Reading an antibody interface on a Silvanigrellales macro domain protein

A phenylalanine sits beside a leucine on a loop of the target, a macro domain-containing protein from Silvanigrellales, offering a greasy patch to an antibody Fv. All structures and binding effects described here come from computation, and none has been tested experimentally.

Target sequence: MLFQIVENIFDLYPEAVAHPVNSIGLSHDLLSKKIKRIWPDYYRDYARACLRKHLEPYRCYHYQINALFGTNHIMTMTIRNNWQEKLKQESMRETIQSFIQQCHEQKITTVAIPIIESVPQKWLESEIENEAKKYYHNTLNTVYLFNNC

Starting antibody: VH: EVQLLESGGGLVQPGGSLRLSCAASGFTFSSFQFSWVRQAPGKGLEWVSSINKNGSEIYYADSVKGRFTISRDNSKNTLYLQMNSLRAEDTAVYYCARFGNPLNPGEDDRPVWGQGTTVTVSS VL: QAVLTQPASLSASPGASASLTCTLRSGISVGDKIIYWYQQKPGSPPQYLLRYYSDSIKQQGSGVPSRFSGSKDASANAGILLISGLQSEDEADYYCMIIHDDALVFGGGTKLTVL

Co-folded model of the target and the binder:
Amino acid sequence: MLFQIVENIFDLYPEAVAHPVNSIGLSHDLLSKKIKRIWPDYYRDYARACLRKHLEPYRCYHYQINALFGTNHIMTMTIRNNWQEKLKQESMRETIQSFIQQCHEQKITTVAIPIIESVPQKWLESEIENEAKKYYHNTLNTVYLFNNC
Amino acid sequence: EVQLLESGGGLVQPGGSLRLSCAASGFTFSSFQFSWVRQAPGKGLEWVSSINKNGSEIYYADSVKGRFTISRDNSKNTLYLQMNSLRAEDTAVYYCARFGNPLNPGEDDRPVWGQGTTVTVSS
Amino acid sequence: QAVLTQPASLSASPGASASLTCTLRSGISVGDKIIYWYQQKPGSPPQYLLRYYSDSIKQQGSGVPSRFSGSKDASANAGILLISGLQSEDEADYYCMIIHDDALVFGGGTKLTVL
């Protein structure tokens, strides 16, 4: 599996983009603001699910998008229960398991994941690779890591 | 083999209409976005219109906005361009072109061009 | 102001190299864009040569020889198509393209003559 760091992911039209969030409060960070601008229908549905408490923590939810070029999937990753929670390695592993399951079900080959400061890059890469190996017909072969705007 | 074949070109008077078709084969049509690109005699390439995989996102060049309509029928593997209120400056060879995800898609996404169909708008 | 500017013509000798430039308008950084390149011979449709974003994010067209390569000159704000070992069949029109503001934008094209 190939892992690459890129600087300007949104001009490269990745097949799938991960959106790390907490379960109970709307995310308004720089990445979430950019996602809201580019995919307002996604953000509206995400916000509705969040405010209605339909987002379980430590899970991945798939959203289909109809973009002109490239991006077809947003992968909502509930990496925290709330915005104050310190990110735990066990919680992140559970989220990665759900994320890889969604990638498999949607036959995603390429995904862009924002760099999460409290998650060591080599650990993340290893967990993704190990989880992907559990699937007989794993299609995920490339992960782009990017800085939040 | 991946192929795109345009049809429907011809000679038409100013103010007239034509409908172009682009028949696709050798790939999963519904997995790709498409564009129409035209080339006037002796001139460069000019983008006309684009449509995404399911037709929900459509864009036009300012020069054709309101006169041309792009559409697709995924069940027939066919792209269309309805051209109304034609003008002399619309005289060109019209190409359909396939595009895909530039970052390592699940299918070979290399851009492919059709042969072109000629539209002549003349009194 | 044209979004992409290409020289109208370029000449080079067989066996030499040709460097075709595609300059982006001020306000659009070449570093942010995938630069697509197409070859067109008289009476034929354009053919995809390659696209270039960076050395790690690039794609060669099917059957396109490795003597065709892409790069960028950040100081000139330009995409570059390099053709090495020029052959007579490389004589053609060459177009660059970017995706900008939900549109495909083409350069005016460069006519390459192999003398």

Antibody residues are marked HC (heavy chain) or LC (light chain) and numbered sequentially along each chain. Unmarked residues belong to the target. Each mutant is made from, and compared with, the best design so far, called the parent sequence.

Q: How would binding shift if the antibody took on LC Ile57 to Tyr?

A: It is predicted to strengthen. In CDR-L2, the isoleucine rests against Val6 and Tyr144, whereas the tyrosine lies against Leu12. Nearby, LC Tyr53 gains a hydrogen bond to Asp11, while LC Asp32 loses its bond to Asn8. The benefit may come from the ring covering Leu12 or from these surrounding adjustments. This mutant becomes the parent sequence.

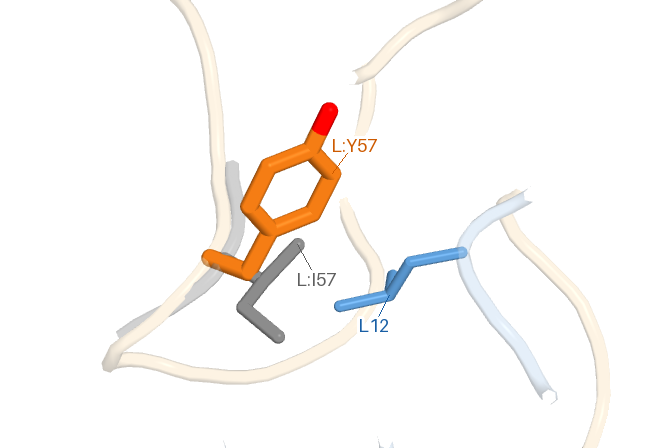
LC Ile57 to Tyr beside Leu12, with the old side chain gray, the new one orange and the target blue. Throughout, dashed lines are the polar contacts of just the one model drawn; some don't hold up in repeat predictions, and the text doesn't count them.

Q: What do HC Glu57 to Arg, HC Leu103 to Ile and LC Tyr53 to Gly mean for target engagement?

A: Much weaker predicted engagement. In the parent sequence, HC Glu57 touches Asn66, HC Leu103 nestles among Leu12, Pro14 and Tyr144, and LC Tyr53 meets Asp11 and Leu12. The mutant cannot be placed reliably on the target, so the charge reversal, the altered branching and the missing ring all remain suspects.

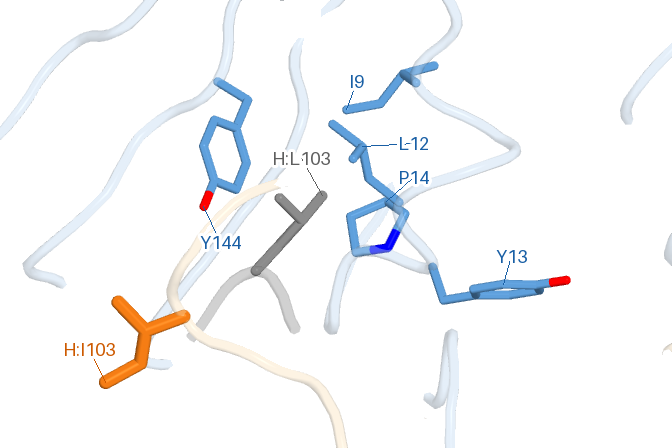
HC Leu103 to Ile, with Ile9, Leu12, Tyr13, Pro14 and Tyr144.

Q: Is binding impaired by HC Asn104 to Glu, LC Ile34 to Val and LC Tyr57 to Gln?

A: Yes, severely, in the prediction. HC Asn104 hydrogen-bonds to Thr109 in the parent sequence, and both light-chain residues help cover Leu12. No dependable pose emerges for the mutant. Thinner hydrophobic cover could contribute, as could a new negative charge near Glu15.

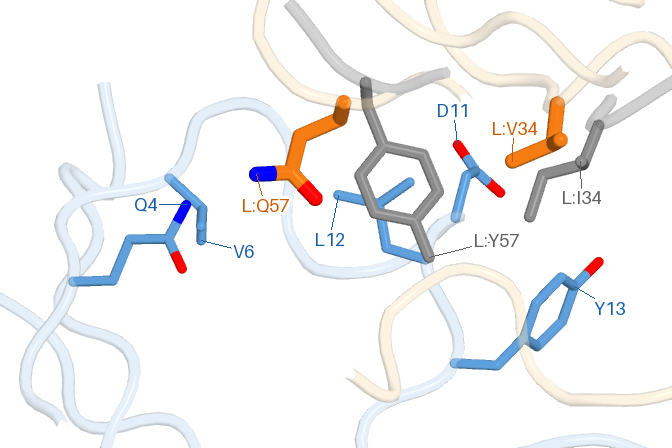
LC Tyr57 to Gln and LC Ile34 to Val, with Val6, Asp11, Leu12 and Tyr13.

Q: Does binding get worse or better with HC Glu57 to Gln, HC Pro105 to Leu and LC Tyr57 to Ile?

A: Far better, the modelling suggests. HC Gln57 touches Ala67 instead of Asn66, and HC Leu105 grazes Tyr144 where the proline lay against Thr110. The restored LC Ile57 returns to Val6 and Tyr144. Meanwhile, HC Asn104 gains hydrogen bonds to Glu15 and Thr110, perhaps because removing the neighbouring proline lets CDR-H3 settle differently. No single change can be credited, and all three are carried forward.

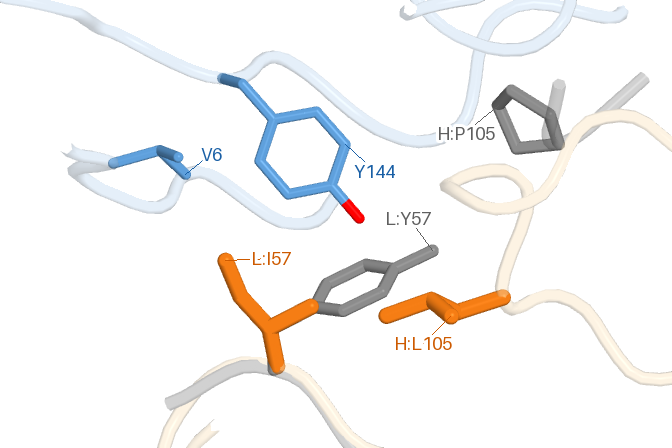
LC Tyr57 to Ile and HC Pro105 to Leu, with Val6 and Tyr144.

Q: How do HC Gln33 to Tyr and HC Asp109 to Thr look for binding?

A: Poor, as predicted binding deteriorates. In CDR-H1, the glutamine touches Phe69, while the tyrosine spreads across Leu68 and Phe69 and hydrogen-bonds to Asn72 and the Gly70 backbone. HC position 109 makes no lasting contact either way. However, HC Asn104 loses its bonds to Glu15 and Thr110, which may outweigh the local gains.

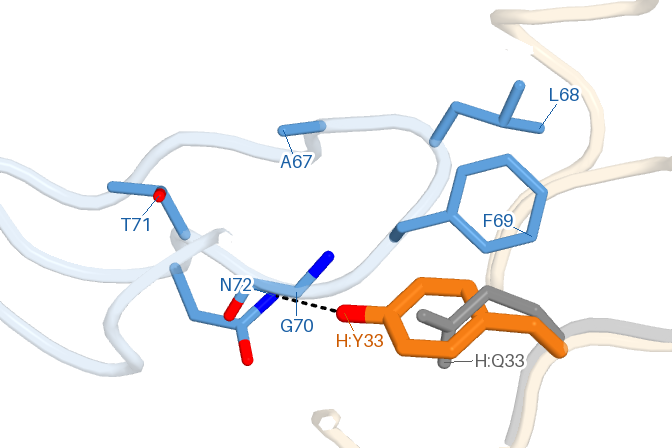
HC Gln33 to Tyr beside the target loop from Ala67 to Asn72.

Q: How would binding shift with HC Gln33 to Leu, HC Ser50 to Asn and HC Asn101 to Asp?

A: It is expected to weaken. HC Leu33 adds contact with Leu68, while HC Asn50 gives up Phe69. HC Asp101 loses the asparagine's hydrogen bonds to Asn72 and the Gly70 backbone, and brings a negative charge close to Glu15. Repulsion is a plausible cause, though it is not tested alone.

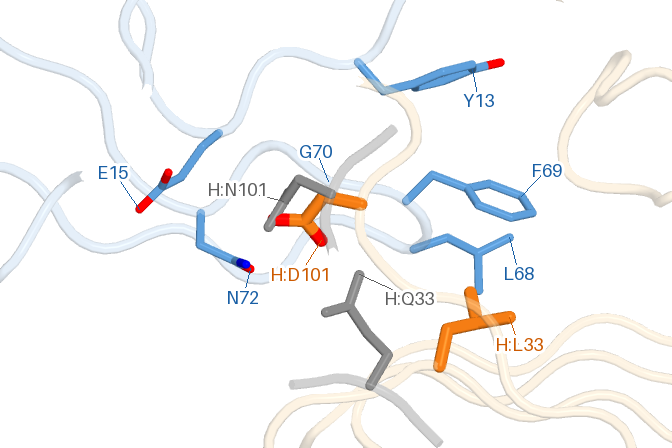
HC Asn101 to Asp and HC Gln33 to Leu, with Glu15, Leu68, Phe69, Gly70 and Asn72.

Q: What follows for target engagement from HC Gln33 to Asn and LC Ser56 to Gln?

A: Stronger predicted engagement. The shorter HC Asn33 trades Phe69 for Leu68 and hydrogen-bonds to its backbone. LC Gln56 bonds through its own backbone to Gln4, which the serine only brushes. HC Asn52 and HC Asn101 also gain bonds to the target backbone, suggesting a better polar fit overall. Both changes enter the parent sequence.

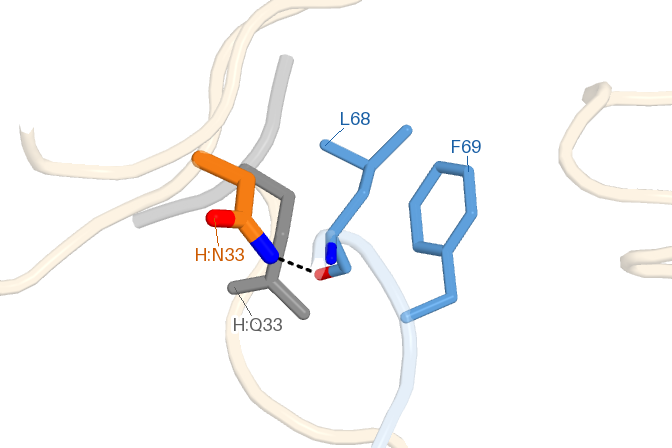
HC Gln33 to Asn, with Leu68 and Phe69.

Q: Do HC Ser50 to Ile and HC Asn54 to Asp impair binding?

A: Yes, computed binding suffers. In CDR-H2, the isoleucine reaches Phe69 as well as Leu68, and the aspartate keeps the hydrogen bond to Asn66. HC Asn101 swaps its bond to the Tyr13 backbone for one to Asn72. These contacts do not clearly explain the decline.

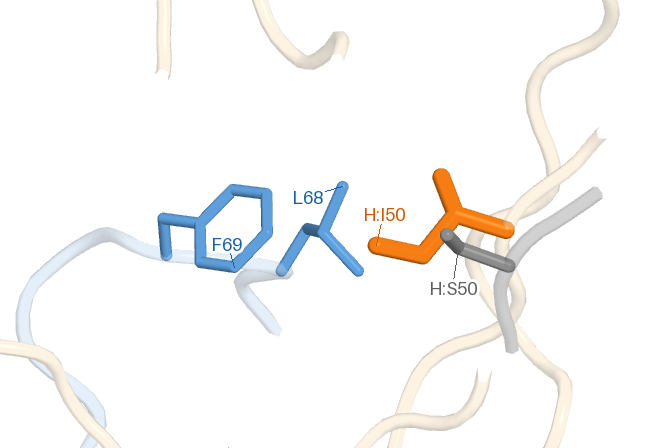
HC Ser50 to Ile, with Leu68 and Phe69.

Q: Is binding worse or better with HC Asn101 to Tyr?

A: Most likely neither, by the prediction. The asparagine hydrogen-bonds to the backbones of Tyr13 and Gly70. The tyrosine instead lies along Glu15 and bonds to Asn72, which loses its bond to HC Lys53. The trade appears roughly even, and the parent sequence stays.

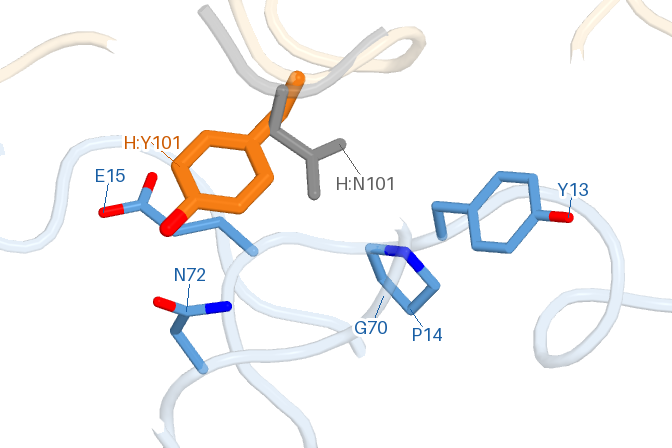
HC Asn101 to Tyr, with Tyr13, Pro14, Glu15, Gly70 and Asn72.

Q: How do HC Asn33 to Gly, HC Ile51 to Met and LC Tyr53 to Arg look for binding?

A: Very poor, with a large predicted loss. Glycine gives up the packing and hydrogen bond at Leu68, which HC position 51 only skims before and after. LC Arg53 still touches Leu12, but puts a charged side chain in place of an aromatic ring there. Either the lost grip or this mismatch could be costly.

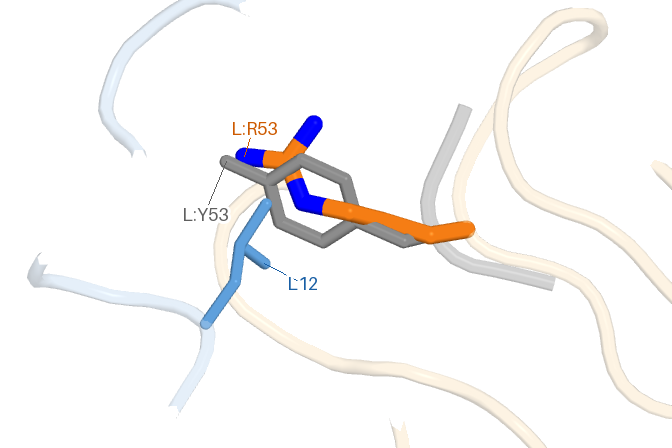
LC Tyr53 to Arg beside Leu12.

Q: How would binding respond to HC Ser56 to Thr and LC Gln56 to His?

A: It is predicted to stay about level. HC position 56 still hardly meets Asn66. LC His56 keeps the bond to Gln4, presumably because that bond uses the antibody's backbone. Neither change is kept.

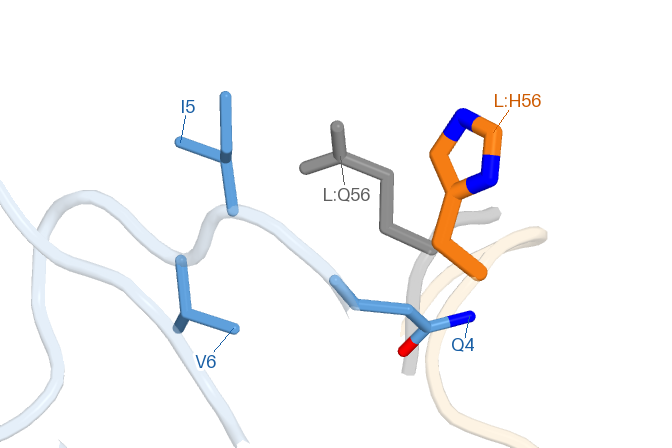
LC Gln56 to His, with Gln4, Ile5 and Val6.

Q: What is the consequence of HC Leu103 to Ile and HC Asn104 to Leu for engagement?

A: Far weaker engagement is expected. In the parent sequence, HC Leu103 fits against Ile9, Leu12 and Pro14, while HC Asn104 hydrogen-bonds to Glu15, Thr109 and Thr110. A leucine side chain cannot make those bonds, and isoleucine branches closer to the backbone than leucine. Either could matter, but the mutant yields no trustworthy pose to inspect.

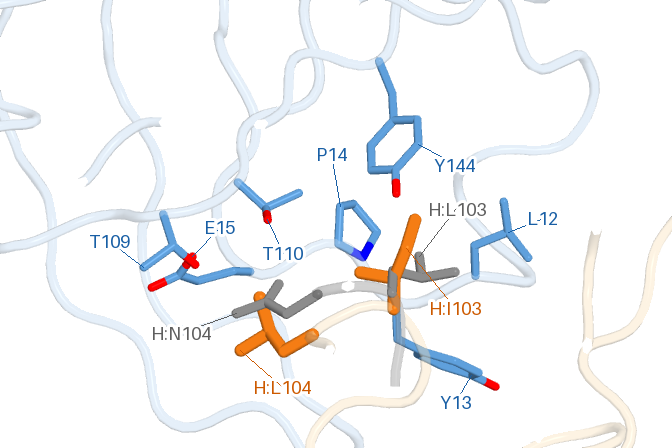
HC Leu103 to Ile and HC Asn104 to Leu, with Leu12, Pro14, Glu15, Thr109, Thr110 and Tyr144.

Q: Is binding impaired by HC Asn33 to Ser and LC Leu104 to Met?

A: Yes, according to the model. Yet the serine retains both the packing and the backbone bond at Leu68, and the methionine in CDR-L3 still meets Phe69. The contacts leave this loss unexplained.

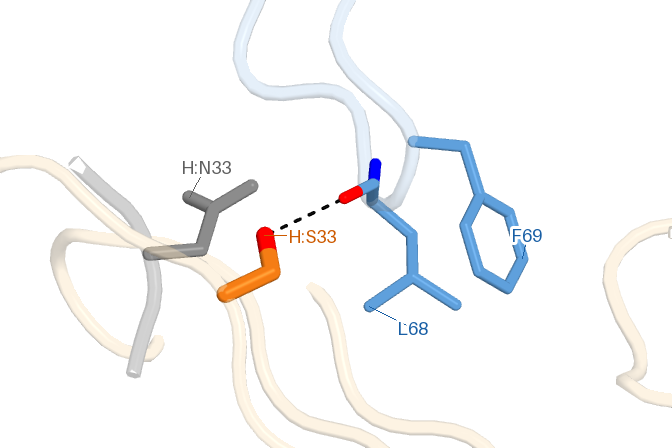
HC Asn33 to Ser, with Leu68 and Phe69.

Q: Does binding get worse or better with HC Ser50 to Thr?

A: Worse, the computation suggests. Threonine touches Phe69 in addition to Leu68, but HC Asn33 stops packing against Leu68 and HC Leu103 leaves Ile9. Even an extra methyl group may crowd this spot, which fits the earlier mutants carrying asparagine or isoleucine here.

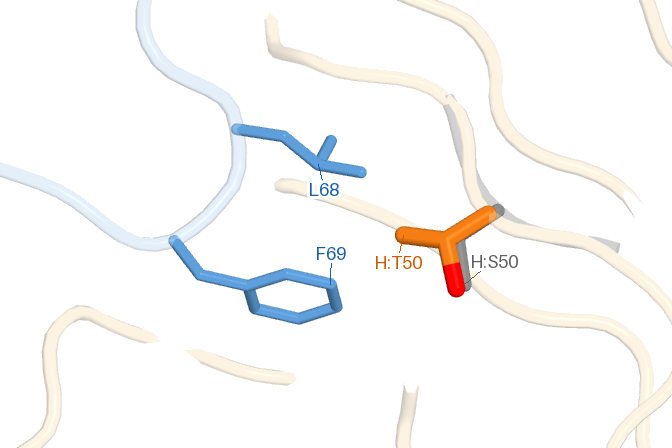
HC Ser50 to Thr, with Leu68 and Phe69.

Q: How does LC Tyr53 to Phe look for binding?

A: Unremarkable, with predicted binding about the same. Both rings lie against Leu12, so the hydroxyl seems dispensable in this parent sequence. The tyrosine stays.

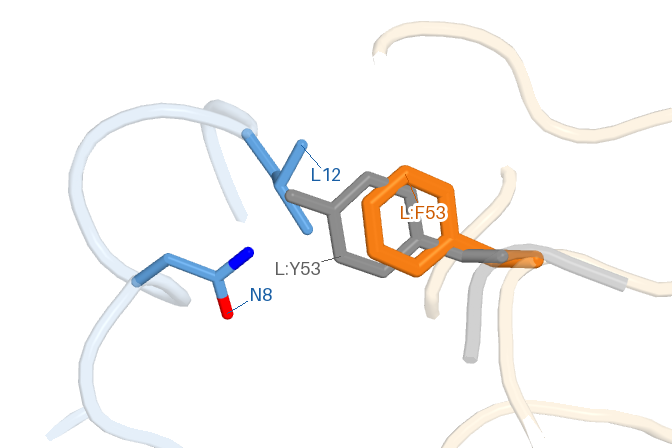
LC Tyr53 to Phe, with Asn8 and Leu12.

The best design overall is the mutant that introduces HC Gln33 to Asn and LC Ser56 to Gln. It inherits HC Glu57 to Gln and HC Pro105 to Leu, with LC Ile57 as at the start. Its interface is modelled with confidence, and its predicted binding is far better than the starting antibody's.

Final antibody: VH: EVQLLESGGGLVQPGGSLRLSCAASGFTFSSFNFSWVRQAPGKGLEWVSSINKNGSQIYYADSVKGRFTISRDNSKNTLYLQMNSLRAEDTAVYYCARFGNPLNLGEDDRPVWGQGTTVTVSS VL: QAVLTQPASLSASPGASASLTCTLRSGISVGDKIIYWYQQKPGSPPQYLLRYYSDQIKQQGSGVPSRFSGSKDASANAGILLISGLQSEDEADYYCMIIHDDALVFGGGTKLTVL

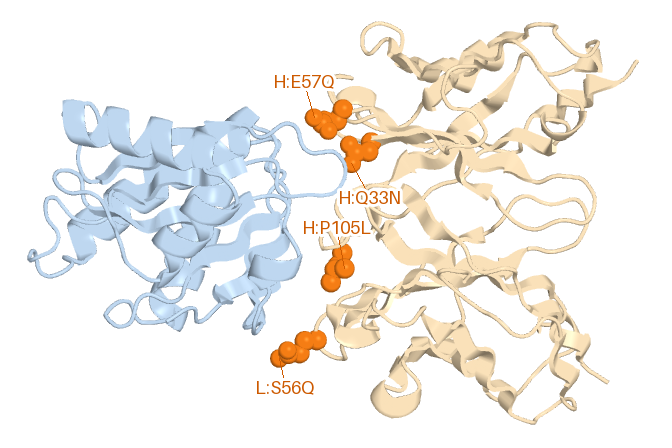
The whole final complex, with the target pale blue, the antibody pale orange and side chains that differ from the start as orange spheres.

Around Leu68 and Phe69, the predictions favor a short amide at HC position 33 to reach the target backbone and a small serine at HC position 50, with HC Tyr59, LC Ile99 and LC Leu104 supplying hydrophobic contact. HC Asn52, HC Lys53 and HC Asn54 add hydrogen bonds along the same loop.

In CDR-H3, they favor HC Leu103 against Ile9, Leu12 and Pro14, and the neutral, polar HC Asn104 beside Glu15, Thr109 and Thr110, although neither is varied alone. Asparagine or tyrosine serves at HC position 101. Leu12 is well matched by an aromatic ring at LC position 53, and LC position 56 accepts glutamine or histidine.

The predictions argue against extra bulk at HC position 50 and, less directly, against negative charge near Glu15, isoleucine at HC position 103 and loss of the ring beside Leu12. Added contacts alone are a poor guide, since several mutants touch more of the Phe69 loop and are still predicted to bind less well.